Interviewer: The target is acylphosphatase from Clupeocephala: MSGGGGLCSVDFEIFGHVQGRYSYTEREGLKLGLVGWVKNTNKGTVVGQVQGPEDQVREMKVWLSKEGSPSSRITRAVFTNEHDIPRLEISGFGTRF

The starting design is an 80-residue minibinder: DDDGLTIPEAEEKAAEVAKKIPPKRLKKAERKYKVLKAAKSGDEIPKASKAFFKVLEKEGEDGLELVRLYQVIANKRNAQ

In silico complex, binder last:
């Protein structure tokens, strides 16, 4: 397998005033060339998963933790299940409902 | 897990969305897609992705959907 050896996967949950953030999260994922999914929860958080090159996933984690749309305020981001993967497990980046 | 689309299904949906994109912009997007498809390294992928995204983001939701569909197609082919 000639995979680049730098792919990883991480799950996330974003807390705070995050109305509308799931669409900005999808947009940022596509911009960085990452794959994954994002959705709102009924408790008002945004959850999802991103996969891609380690450097780009790290950049996404920074964005998820601090950067936001003008209409959101992030108080906390939690990342779980971070691990190396031999190949991408998702084909695109989209919103789930 | 993927989004459930096969390559032919994603291509068909992309063709339908592409009809809504001005032809000049679509041609630009297709050239950028070729660059994105060829990108292999961590900094090549974000640069190519930004250029591709930038061409289509101005077309609103139709542009974003085409970006998503082309990403799906490229990733499924690279997984073979």

Where do they meet?

Designer: Binder helices 3 and 4 cover a target helix bearing R27, L30 and K31, the following loop at G33 and L34, and a stretch around S91. Every structure, gain, loss and tie here is a computational estimate, not a measurement.

Interviewer: Would the binder lose grip with K50F?

Designer: No, its predicted grip stays about the same. In helix 3, lysine only grazes target K31, while phenylalanine rests against it. That contact brings no clear benefit, so lysine stays.

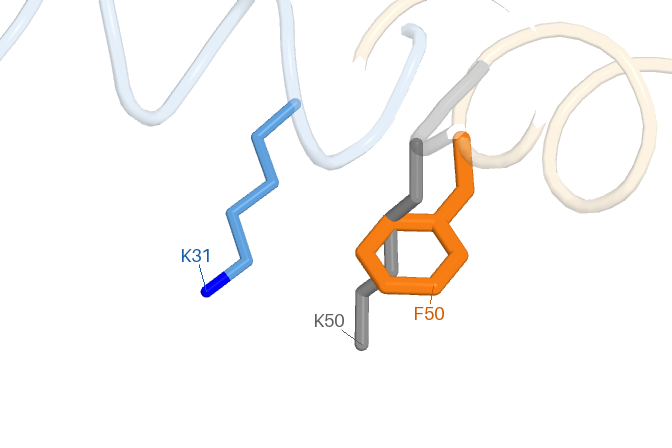
K50F beside target K31, with the old side chain gray, the new one orange and target residues blue. Dashes in these pictures mark polar contacts in a single prediction; the description keeps to bonds found in a majority of the models.

Interviewer: What would you anticipate from K76H?

Designer: A predicted decline. This helix 4 lysine lies against target S91 and hydrogen-bonds to it. Histidine may lack the reach, though the variant has no reliable placement to inspect.

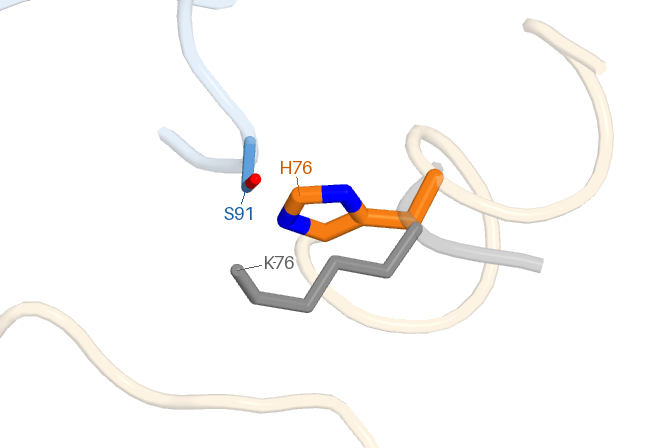
K76H laid onto the earlier pose, near target S91.

Interviewer: If I introduce F53H and E57M, does binding go down?

Designer: Yes, computed binding drops. On helix 3, F53 nestles against target R27, L30 and K31, while binder E57 forms a salt bridge with that arginine. The new arrangement is uncertain, and either the more polar ring or the lost charge could be responsible.

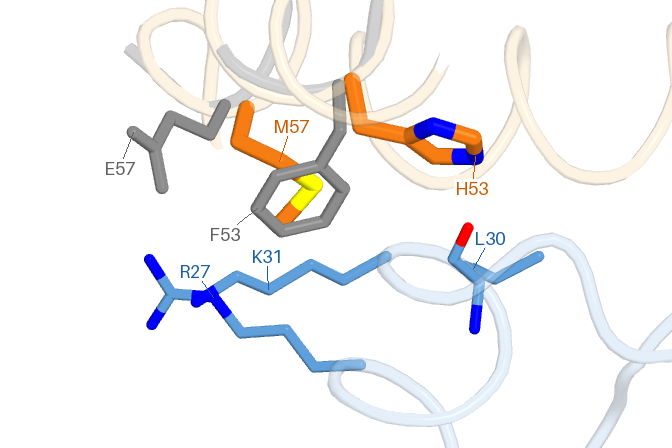
F53H and E57M on the earlier pose, with target R27, L30 and K31.

Interviewer: Do D2E and E57K make the binder stick better?

Designer: No, predicted binding is worse, with no clear docking position. Binder loop residue D2 originally touches target S91. Lysine at 57 plausibly repels target R27, but the two changes aren't separated.

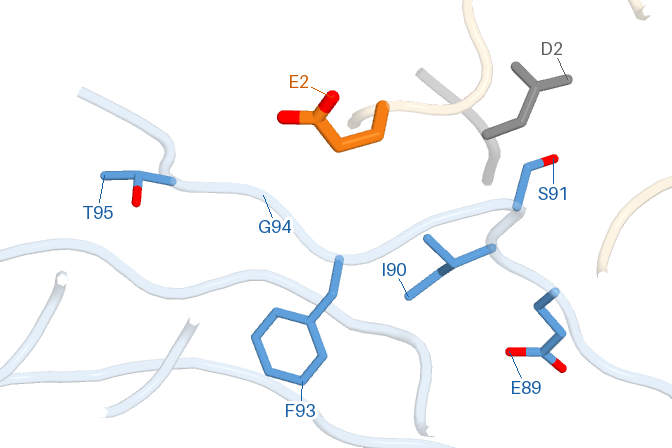
D2E on the earlier pose, near target I90, S91 and F93.

Interviewer: Does S49E reduce the binder's hold?

Designer: Yes, the modelled hold is reduced. This helix 3 serine hydrogen-bonds to the target backbone at L30 and G33. The variant can't be placed reliably, but glutamate is probably too long for so close an approach.

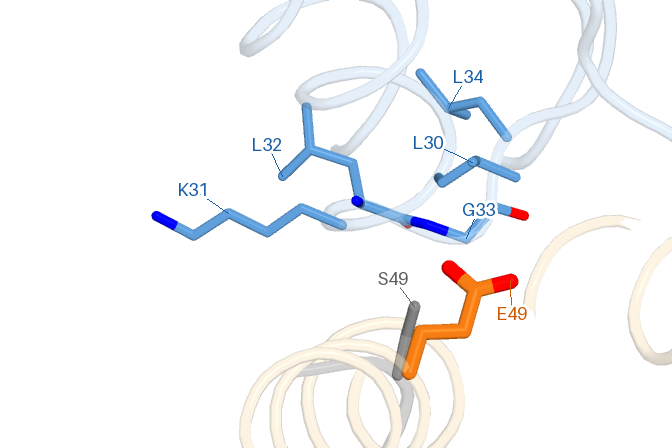
S49E on the earlier pose, beside target L30 through L34.

Interviewer: Would V67K beat the best design so far?

Designer: Probably not; it is predicted to fall short. The helix 4 valine meets target L30. A charge may be unwelcome beside that leucine, although the new geometry is unresolved.

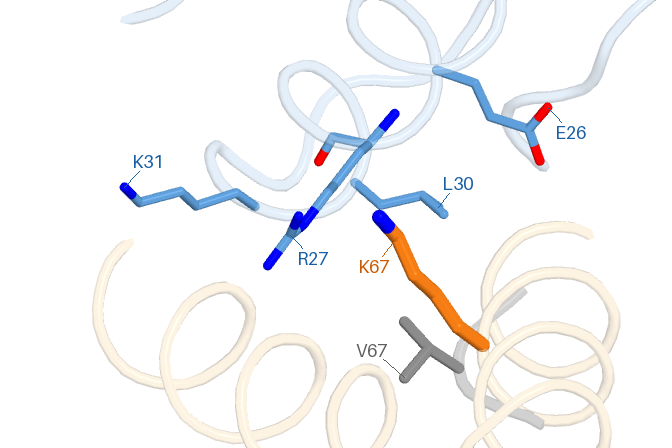
V67K on the earlier pose, near target E26, R27, L30 and K31.

Interviewer: Would D1N loosen the grip?

Designer: No, the expected grip is much the same. The binder's first residue brushes target S91 as aspartate and target R96 as asparagine, so it seems peripheral. The starting design remains the best so far.

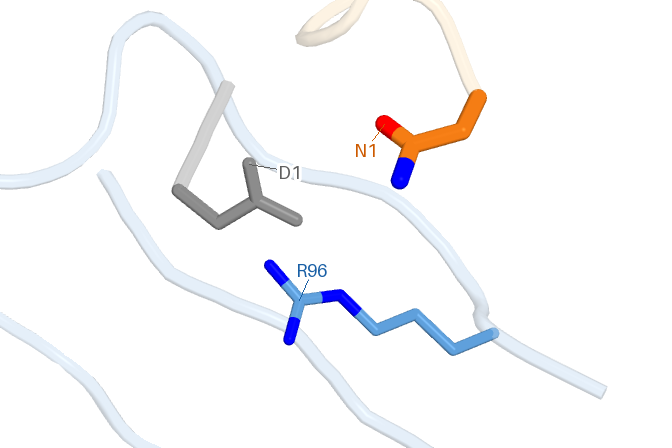
D1N near target R96, with the old binder laid onto the new pose.

Interviewer: What do you expect from D1E with V67A?

Designer: A decline in predicted binding, and no dependable pose. Position 1 hardly reaches the target, so I suspect alanine is too short to replace valine against target L30, but this pair can't establish that.

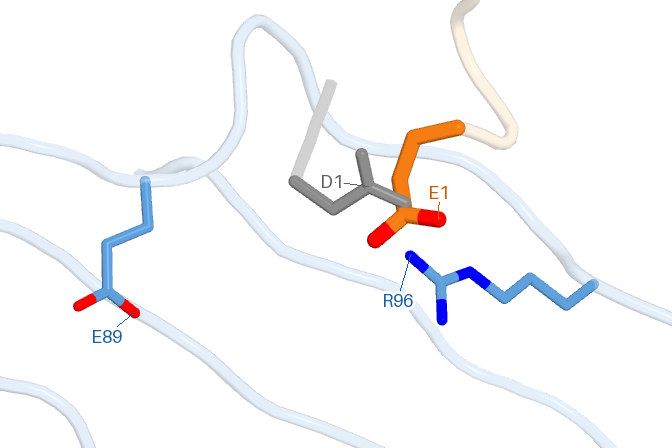
D1E on the earlier pose, with target E89 and R96.

Interviewer: Does binding go down with D1S and D43A?

Designer: No, computed binding goes up, and both changes carry forward. Serine 1 has no lasting contact, while position 43 in helix 3, previously out of contact, now skims target L7 and P53. Removing a charge near those nonpolar residues may help, though neither change is isolated. The binder also shifts: its P46 meets target P53 and its K50 meets target L32, while its V67 leaves target L30.

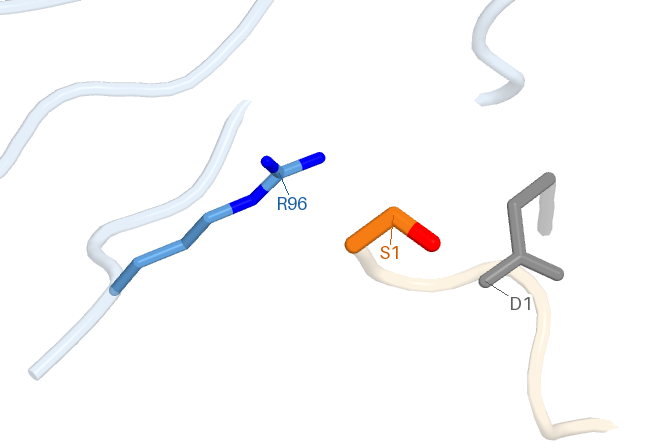
D1S and target R96, with the old binder laid onto the new pose.

Interviewer: Do G42A and F52L make that design stick better?

Designer: Yes, predicted binding improves, and both helix 3 changes are kept. Glycine only grazes target L7 and L88, whereas alanine settles against L7. Binder position 52 has no steady contact either way. The added methyl may improve packing or steady the helix, but it can't take sole credit. The gain comes although binder R68 and Q71 lose polar contacts.

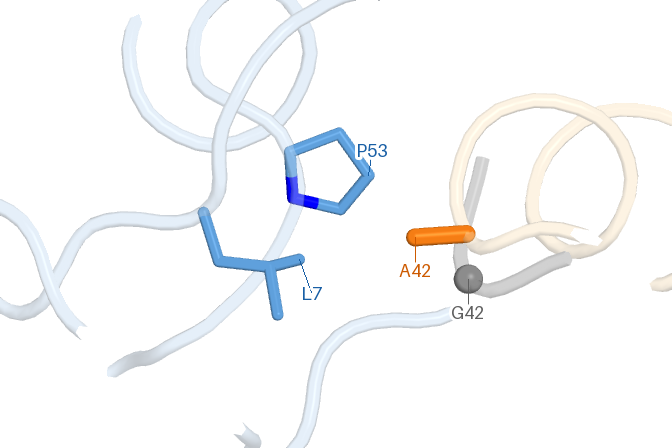
G42A near target L7 and P53, with the old binder laid onto the new pose.

Interviewer: Do K50A and L64F reduce the hold?

Designer: No, the modelled hold is essentially unaffected, and neither is kept. Position 50 gives up target L32 and just brushes K31. In helix 4, either side chain at 64 leans on target R27, whose salt bridge passes from binder E57 to E61.

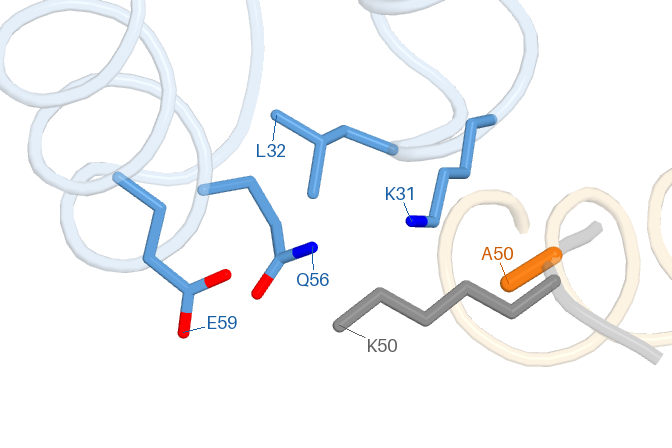
K50A with target K31, L32, Q56 and E59.

Interviewer: Would P46Y beat the best design so far?

Designer: Probably not; the prediction puts it behind. This helix 3 proline sits against target P53 and Q56. Tyrosine keeps Q56 but trades P53 for L32, suggesting its large ring can't occupy the same spot.

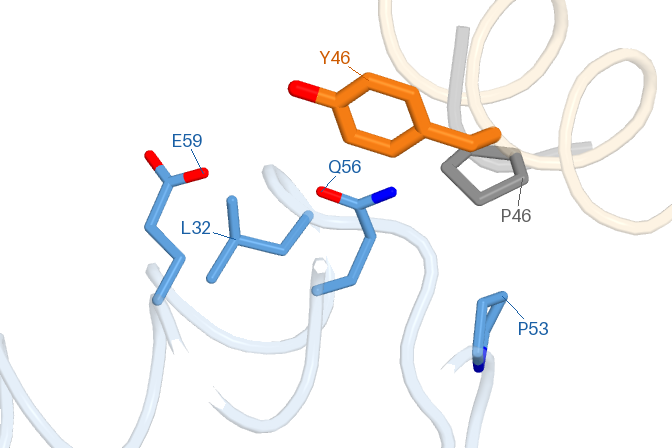
P46Y among target L32, P53, Q56 and E59.

Interviewer: Would a Q71W design lose grip?

Designer: Yes, its predicted grip loosens greatly. The helix 4 glutamine now hydrogen-bonds to the backbone of target L30. Tryptophan bonds to target L34's backbone instead and spreads across L30, G33, L34, V35 and G92, while binder V72 loses target S91. Despite the broader contact, its bulk probably disturbs the fit.

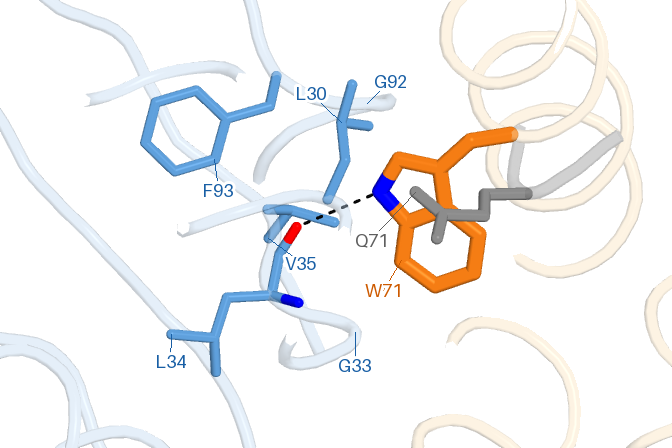
Q71W with target L30, G33, L34, V35, G92 and F93.

Interviewer: What would you anticipate from E57Q with Q71M?

Designer: Essentially no predicted change, so neither is adopted. At 57, a hydrogen bond replaces the salt bridge to target R27. At 71, methionine gives up the backbone bond and rests on target G33. That suggests tryptophan's trouble is size more than the loss of glutamine.

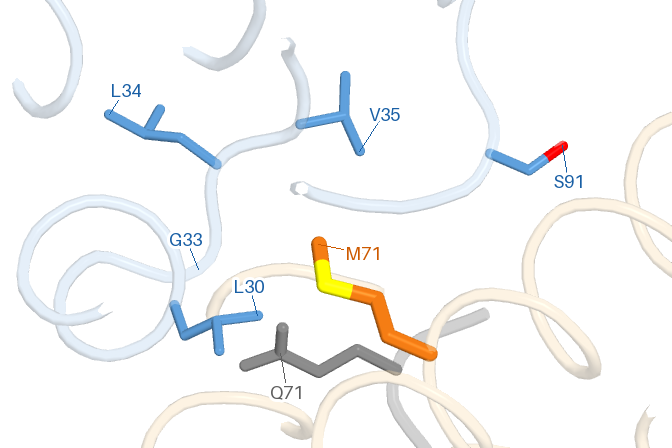
Q71M near target L30, G33, L34, V35 and S91.

Interviewer: If I introduce F53N and E57D, does binding drop?

Designer: Yes, computed binding drops sharply. Asparagine keeps target K31 but loses R27 and L30. Aspartate, though still negative, makes no salt bridge, apparently for lack of reach. Either shortening could contribute.

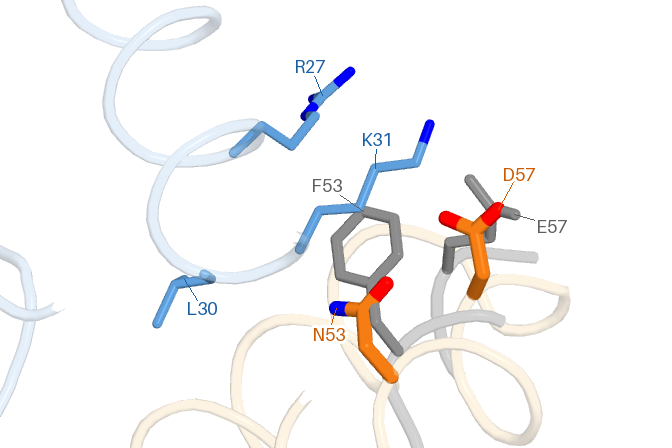
F53N and E57D beside target R27, L30 and K31.

Interviewer: Does N75Q make the binder stick better?

Designer: No, predicted binding is far worse. The helix 4 asparagine lies against target S91 and bonds to its backbone. Glutamine, one carbon longer, bonds to target G92's backbone and touches V35 and L88, while binder K76 loses target S91. Exact length seems to matter here.

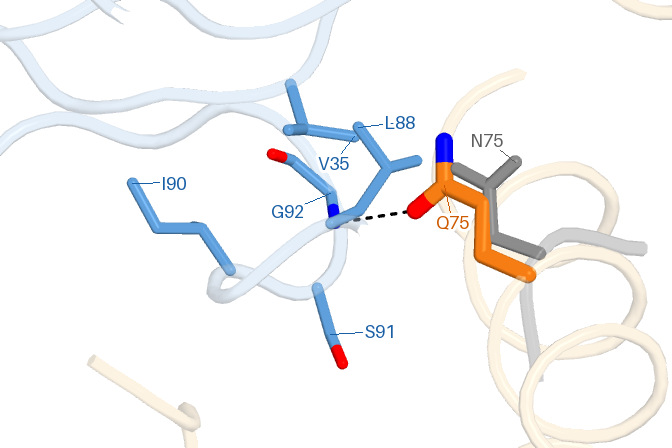
N75Q with target V35, L88, I90, S91 and G92.

Interviewer: Does P46A reduce the hold?

Designer: No, the modelled hold becomes much firmer, and the change is kept. Alanine retains target P53 and exchanges Q56 for G33. Binder A42 gains target L88, and binder Q71 bonds to the target backbone at G33 and L34. Unlike tyrosine, a small, helix-friendly residue may let helix 3 seat more snugly.

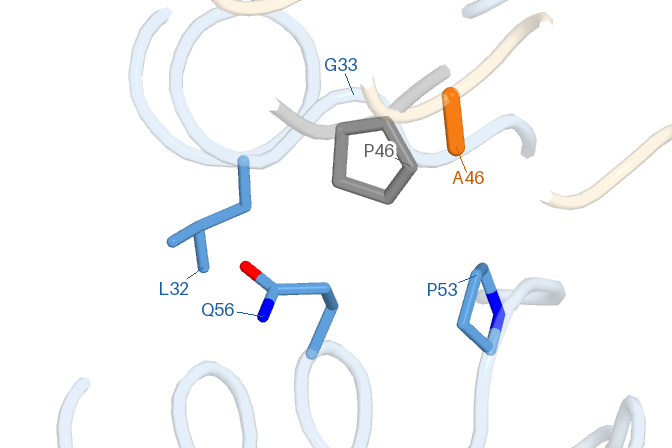
P46A among target L32, G33, P53 and Q56.

Interviewer: Which design is best overall?

Designer: The one carrying D1S, G42A, D43A, P46A and F52L, predicted to bind far better than the start, with a confidently modelled interface: SDDGLTIPEAEEKAAEVAKKIPPKRLKKAERKYKVLKAAKSAAEIAKASKALFKVLEKEGEDGLELVRLYQVIANKRNAQ

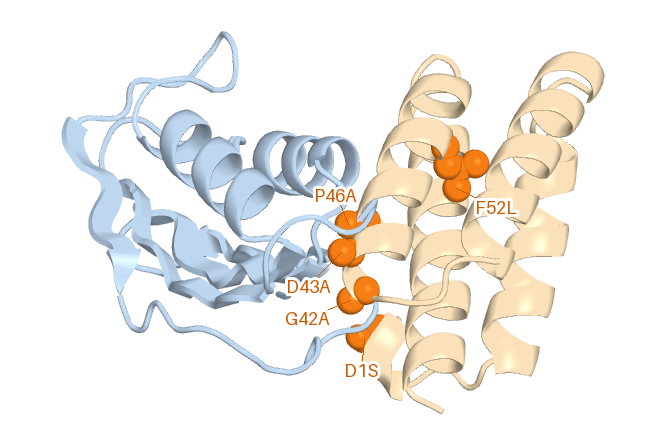
The final complex, with the target pale blue, the binder pale orange and side chains that differ from the start as orange spheres.

Interviewer: What does this target want from a binder?

Designer: On helix 3, the predictions favor alanine at 46, against target G33 and P53, and less certainly at 42 and 43, near target L7. They favor phenylalanine at 53 across target R27, L30 and K31, with glutamate or glutamine at 57 reaching R27, although that evidence comes from paired changes.

On helix 4, they favor asparagine at 75 and lysine at 76 beside target S91, and a flexible, medium-sized glutamine or methionine at 71 by target G33. They argue against large rings at binder positions 46 and 71, glutamate at 49, lysine at 67 and extra length at 75. Touching more target residues does not by itself improve predicted binding.